Nanobody design against a Mangrovimonas lipocalin family protein

The target is a lipocalin family protein from an unclassified Mangrovimonas, and the sequence used here may be one domain of it. The site spans several of its strands and neighboring loops, mixing hydrophobic, aromatic and charged side chains. The binder is a 116-residue nanobody (VHH).

Target sequence: MIKQNYLFWFLMLFILFSCSSNVEQGSSQNQNRALWGVWGHVALSIEGGDPITLYCPLILSVGATDFQEMRYYNDACESLDRTIGTYVFENSLITFQETDGPSYTSTVISLTDNEMVTQNIDSYSDEVMEHTWEKLDDI

Starting nanobody: QVQLQESGGGLVQAGGSLRLSCAASGNVYSIIYMGWYRQAPGKEREFVAGIIADYTRYADSVKGRFTISRDNAKNTVYLQMNSLKPEDTAVYYCAAFYSHRDYHYWGQGTQVTVSS

All structures and effects on binding described here come from computer modelling, not from measurement. Residues are numbered sequentially along each chain, not by an antibody scheme. Each mutant is compared with its parent sequence, the best design up to that point. Swapped residues belong to the nanobody, and the residues they contact belong to the target.

Mutant 1. Ser30→Leu changes a CDR1 residue that rests against the target's Arg71. The mutant is predicted to bind more weakly and is not kept. The model cannot place it with confidence, so its contacts are unknown, but leucine may be too bulky here in the starting arrangement.

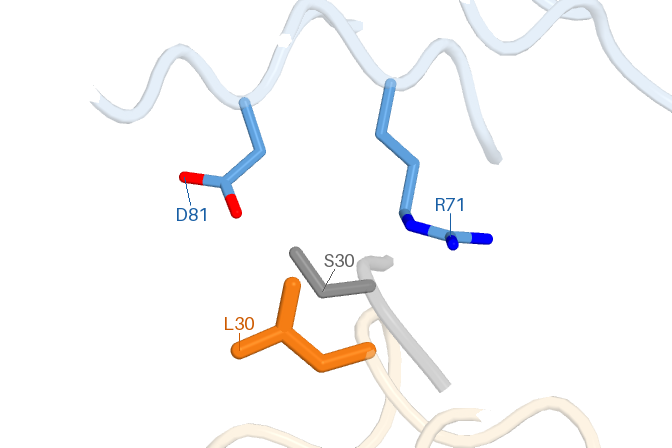
Ser30→Leu near target Arg71 and Asp81, with the old side chain in gray, the new one in orange and target residues in blue. In every panel, a dashed line is a polar contact in that particular model; the text counts only contacts that most of the models share.

Mutant 2. Ser30→Lys, beside Arg71, is paired with His100→Gln in CDR3, where the histidine hydrogen-bonds to Glu69 and lies against His131 and Trp133. Predicted binding is weaker, and the parent stays. No reliable pose emerges, and this mutant alone cannot show which swap is responsible.

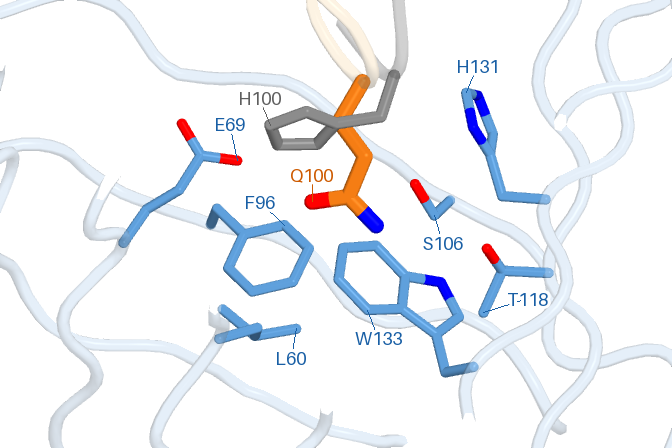
His100→Gln with target Glu69, His131 and Trp133.

Mutant 3. Ser30→Lys is now made alone, replacing the serine next to Arg71. It comes out behind in the prediction and is dropped. The binding geometry is again uncertain, but the lysine is enough for a predicted loss in this parent. A long, positive side chain may sit poorly beside an arginine.

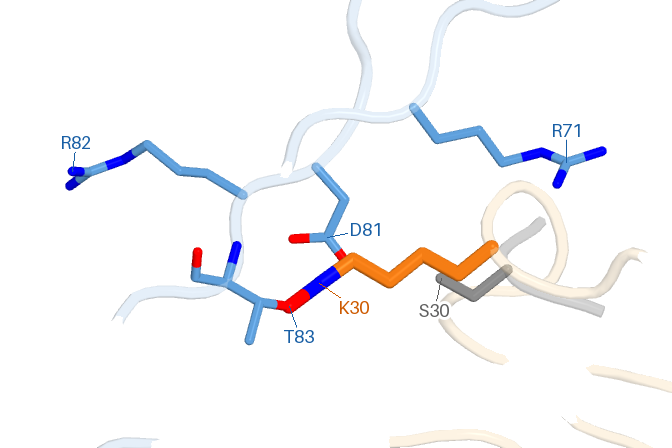
Ser30→Lys with target Arg71, Asp81, Arg82 and Thr83.

Mutant 4. Arg57→Leu replaces a CDR2 residue that touches Ile46 and forms a salt bridge with Glu127. The swap is predicted to impair binding and is not carried forward. There is no dependable pose to inspect. Leucine cannot pair with a carboxylate, so the missing salt bridge is a plausible cause.

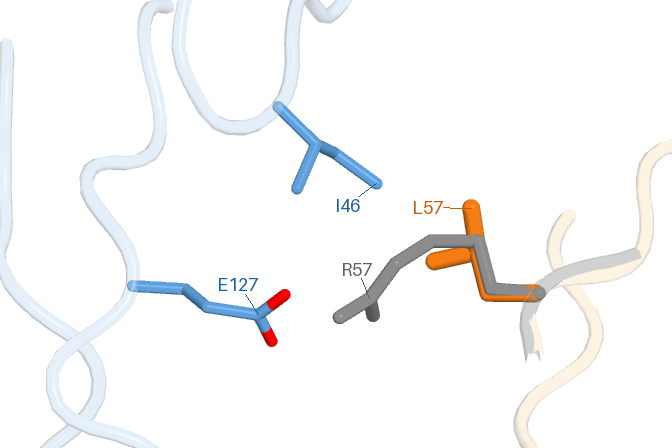
Arg57→Leu, laid onto the parent's pose, with target Ile46 and Glu127.

Mutant 5. Tyr29→Lys removes a CDR1 ring that leans on the target's Tyr73. The result is a predicted loss, leaving the parent unchanged. The complex is not modelled with confidence, though a flexible, charged chain is probably a poor substitute for a flat aromatic surface.

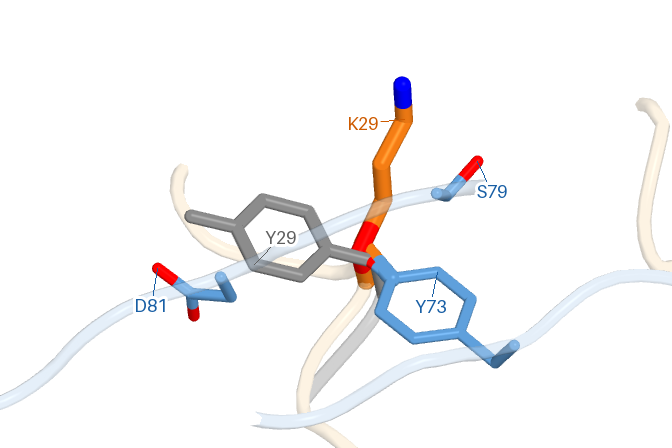
Tyr29→Lys with target Tyr73, Ser79 and Asp81.

Mutant 6. Ile31→Val in CDR1 and Ala53→Val in CDR2 change residues that have no consistent contact with the target. The mutant is predicted to bind far more tightly and becomes the parent sequence.

Val53 now packs against the target's Ile52, while Val31 just grazes the target's Tyr55. Elsewhere on the nanobody, Tyr98 gains contact with Leu58, Ser99 with Leu44, and Arg57 adds packing against Glu127, while framework Arg45 leaves Tyr124. The compact hydrophobic side chains may let the loops settle more snugly, but neither swap is tested alone, so the credit belongs to the pair.

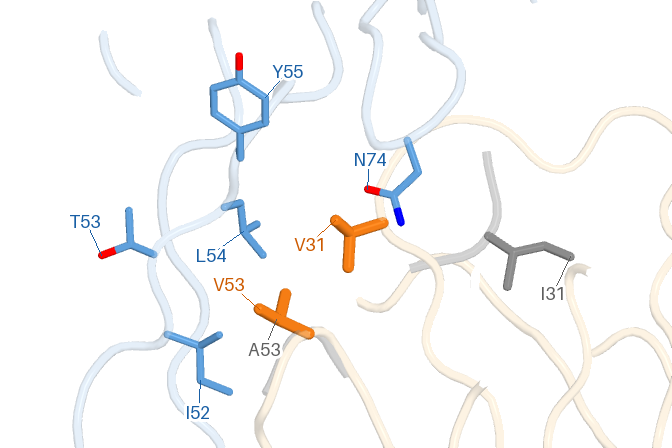
Ile31→Val and Ala53→Val, with the old binder laid onto the new pose, near target Ile52, Leu54 and Tyr55.

Mutant 7. Phe97→Tyr and Tyr103→Phe add a hydroxyl to one CDR3 ring and remove it from another. Phe97 lies against Asp122 and Met129, and Tyr103 against Pro102. Predicted binding is much weaker, and both swaps are discarded. The pose is unreliable. A hydroxyl may be hard to accommodate beside Met129, but either swap could be the cause.

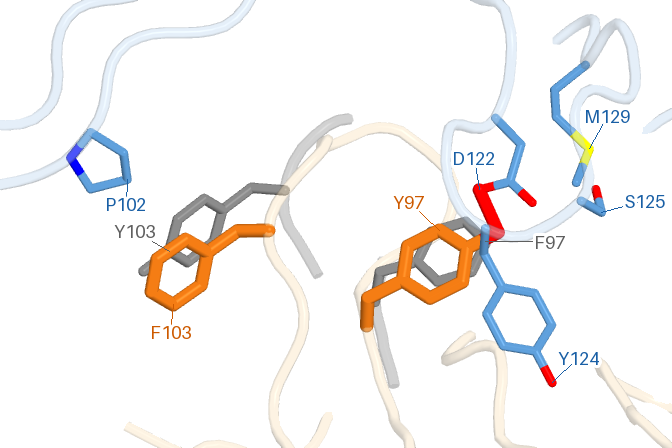
Phe97→Tyr and Tyr103→Phe with target Pro102, Asp122 and Met129.

Mutant 8. Arg101→Gln neutralizes a CDR3 residue that forms a salt bridge with Glu98 and packs against Tyr104, while sitting close to the like-charged Arg71. This mutant comes out far behind in the prediction, so the arginine stays.

Glutamine still lies against Tyr104 and hydrogen-bonds to it and to Glu69, but the salt bridge is gone. The nanobody's Tyr33 also loses contact with Ile46, and its Asp102 stops packing against Asp122. Pairing with Glu98 appears to be worth more than relief from the repulsion by Arg71.

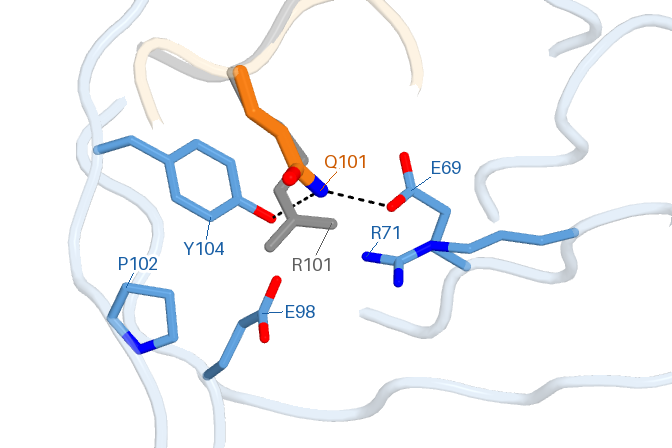
Arg101→Gln with target Glu69, Arg71, Glu98 and Tyr104.

Mutant 9. Tyr98→His alters the CDR3 ring that rests on Leu58 and Arg71. A large predicted loss follows, and the parent is retained. The model finds no trustworthy placement. The smaller, more polar histidine may cover the leucine and arginine side chains less well.

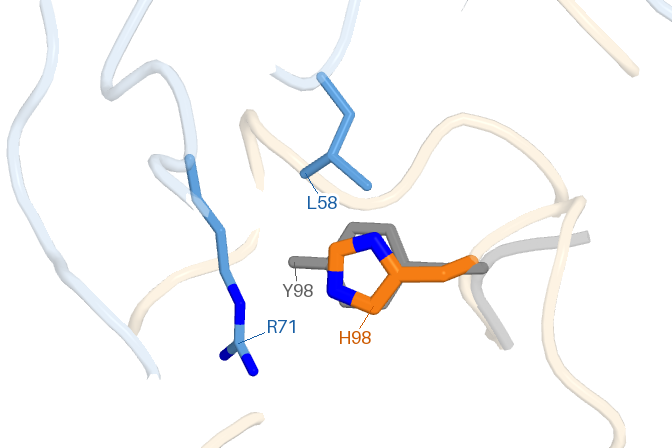
Tyr98→His with target Leu58 and Arg71.

Mutant 10. Arg57→Glu reverses the charge that pairs with Glu127, and His100→Tyr enlarges the ring that contacts Glu69, His131 and Trp133. Together they are predicted to impair binding severely, and neither is kept. The pose is uncertain. Repulsion from Glu127 would fit the result with leucine at position 57, but crowding by the tyrosine could also contribute.

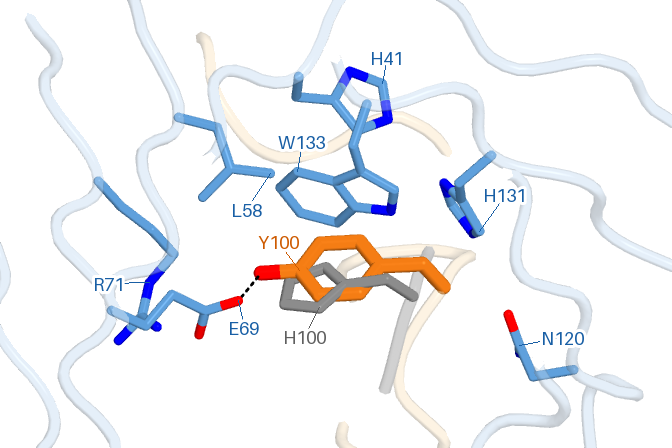
His100→Tyr with target Glu69, His131 and Trp133.

Mutant 11. Ser99→Pro changes a CDR3 residue that touches Leu44 and makes backbone hydrogen bonds to Asn120 and His131. Predicted binding is stronger, and this mutant becomes the parent sequence.

Proline keeps the Leu44 contact and the bond to Asn120 but, having no backbone NH, gives up the bond to His131. The nanobody's Ser30 gains contact with Asn74 and its His100 packs against Glu69, while Tyr98 leaves Leu58 and Asp102 stops packing against Asp122. Proline may hold CDR3 in a suitable shape and offer Leu44 a more hydrophobic neighbor, outweighing the lost bond.

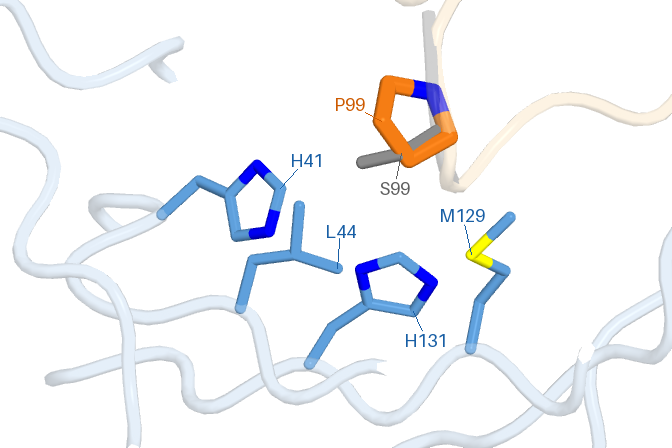
Ser99→Pro with target His41, Leu44, Met129 and His131.

Mutant 12. His104→Tyr replaces a CDR3 residue that hydrogen-bonds to Asp122 and lies against Tyr124. The mutant is predicted to bind more weakly and is set aside.

The tyrosine keeps both contacts and adds packing against Asp122, so the local contacts do not explain the result. Farther off, the nanobody's Tyr33 loses its hydrogen bond to Glu127 and its contact with Met129, which suggests that the larger ring disturbs the fit elsewhere.

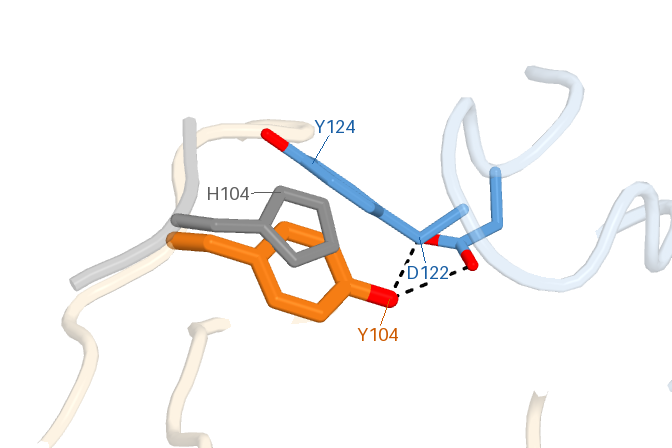
His104→Tyr with target Asp122 and Tyr124.

Mutant 13. Ser30→Lys and His100→Gln are combined again, on the current parent. Here Ser30 touches Asn74 and makes a backbone-to-backbone hydrogen bond with Tyr72, while His100 hydrogen-bonds to Glu69 and packs against it, Leu58, His131 and Trp133. Predicted binding is about the same, and the parent stays.

Lys30 only brushes Asp75. Gln100 keeps the Glu69 hydrogen bond and the contacts with Leu58 and His131 but loses Trp133, and the nanobody's Asp102 stops packing against Ser123. Glutamine seems able to fill the histidine's polar role.

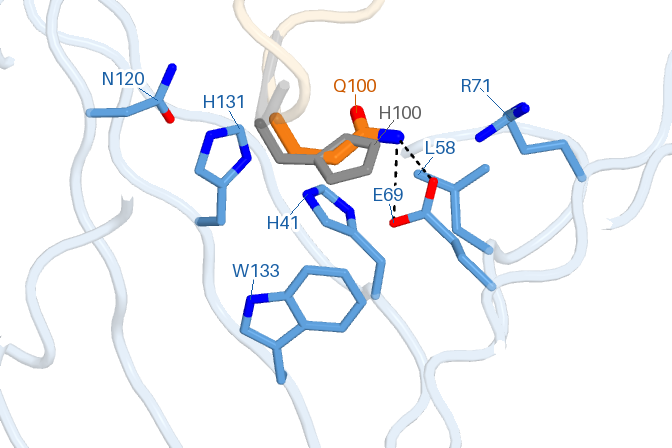
His100→Gln with target Leu58, Glu69, His131 and Trp133.

Mutant 14. Ser30→Lys alone replaces the serine that contacts Tyr72 and Asn74. The prediction is essentially unchanged, and the swap is not adopted.

Lysine trades those contacts for a salt bridge with Asp75, and the nanobody's Tyr29 gains contact with Tyr73. Position 30 now has different neighbors than in mutant 3, where it sat by Arg71, which may be why the same swap is tolerated. Comparison with mutant 13 also suggests that His100→Gln costs little in this background.

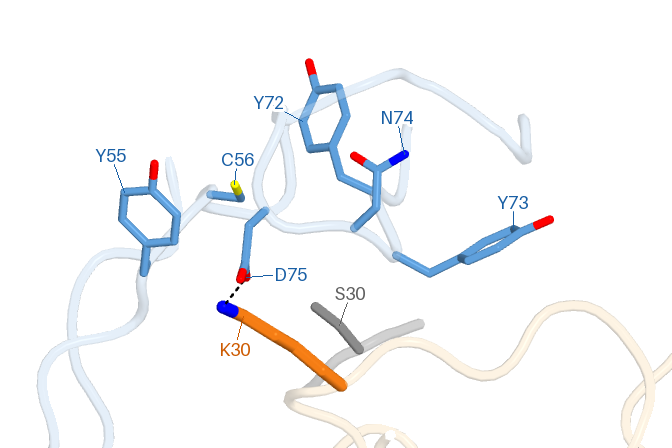
Ser30→Lys with target Tyr72, Tyr73, Asn74 and Asp75.

Mutant 15. Ser30→Glu changes the same contact with Tyr72 and Asn74, and Tyr33→Leu removes a CDR1 ring that packs against Ile46, Glu127 and Met129 and hydrogen-bonds to Glu127. The pair comes out behind in the prediction and is dropped.

Glu30 lies against the target's Tyr55 and Tyr73, while Leu33 scarcely reaches Ile46 and Met129. The nanobody's Tyr29 loses Arg71 and Tyr72, although its Arg57 picks up Ile46. Both the missing tyrosine and the altered CDR1 contacts could account for the loss.

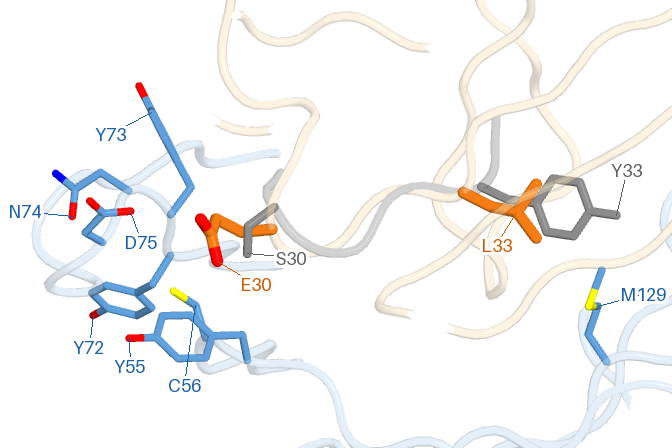
Ser30→Glu and Tyr33→Leu with target Tyr55, Tyr72, Tyr73, Asn74 and Met129.

Mutant 16. Asn27→Ile replaces a CDR1 residue that hydrogen-bonds to Asp81. The mutant comes out about level in the prediction, and the parent is kept.

Isoleucine makes only glancing contact with Tyr73 and Leu80. The nanobody's Val28 gains Tyr73, but Tyr29 loses Arg71 and Tyr72, and Ser30 loses its backbone bond to Tyr72. This end of CDR1 appears to have more than one workable arrangement.

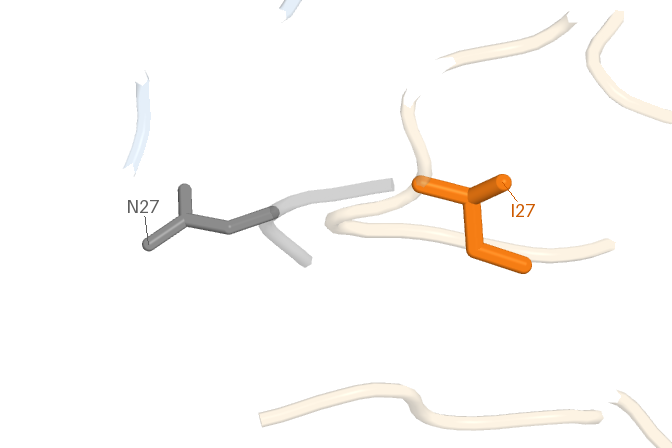
Asn27→Ile, with the old binder laid onto the new pose and no target residue close enough to be drawn.

Mutant 17. Tyr33→Trp enlarges the ring that contacts Ile46, Glu127 and Met129, and Arg101→Ser shortens the residue that pairs with Glu98 and lies against Tyr104. The mutant is predicted to bind much more weakly and is not kept.

The pose shifts. Trp33 retains only Ile46, and Ser101 only Tyr104. The nanobody's Val53 and Asp54 gain contacts around the target's Leu54 and Tyr55, while its Tyr29 and Ser30 lose their hold on Arg71 and Tyr72. Losing the Glu98 salt bridge fits mutant 8, though the tryptophan may share the blame.

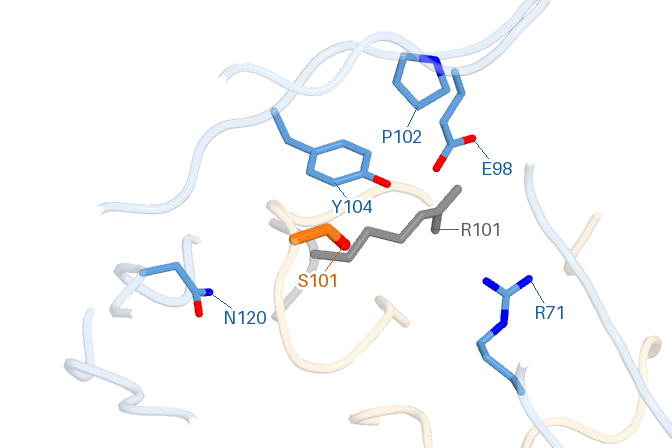
Arg101→Ser with target Arg71, Glu98 and Tyr104.

The best design overall is mutant 11, carrying Ile31→Val, Ala53→Val and Ser99→Pro. Its interface is modelled with confidence, and it is predicted to bind far more tightly than the starting nanobody.

Final nanobody: QVQLQESGGGLVQAGGSLRLSCAASGNVYSVIYMGWYRQAPGKEREFVAGIIVDYTRYADSVKGRFTISRDNAKNTVYLQMNSLKPEDTAVYYCAAFYPHRDYHYWGQGTQVTVSS

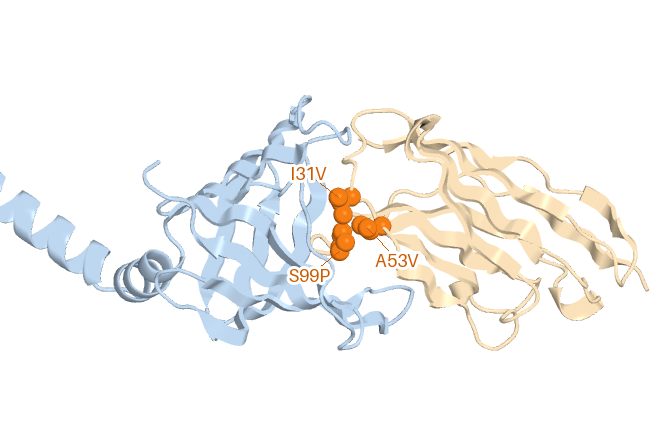
The final complex, with the target in pale blue, the nanobody in pale orange and the side chains that differ from the start as orange spheres.

Against this target, the predictions favor a CDR3 with arginine at 101 to pair with the target's Glu98, tyrosine at 98 against Arg71, proline at 99 beside Leu44, and histidine at 104 by Asp122 and Tyr124. Position 100 suits a hydrogen-bond partner for Glu69, either histidine or, in the improved background, glutamine. The nanobody's Phe97 and Tyr103 are best left alone, although they are only tested together.

Outside CDR3, the predictions favor arginine at 57 facing Glu127, valines at 31 and 53 as a pair against the target's loop around Ile52 and Leu54, and tyrosine at 29. Tyrosine at 33 also looks useful, though it is never swapped alone. The nanobody's framework residues Tyr37, Phe47 and Trp106 cover the target's Tyr124 and Ser125 but are untested. Positions 27 and 30 allow some variation in the improved design, without a predicted gain.

The predictions argue against removing the positive charges at 57 and 101, replacing the tyrosines at 29 and 98 with more polar residues, or enlarging the ring at 104.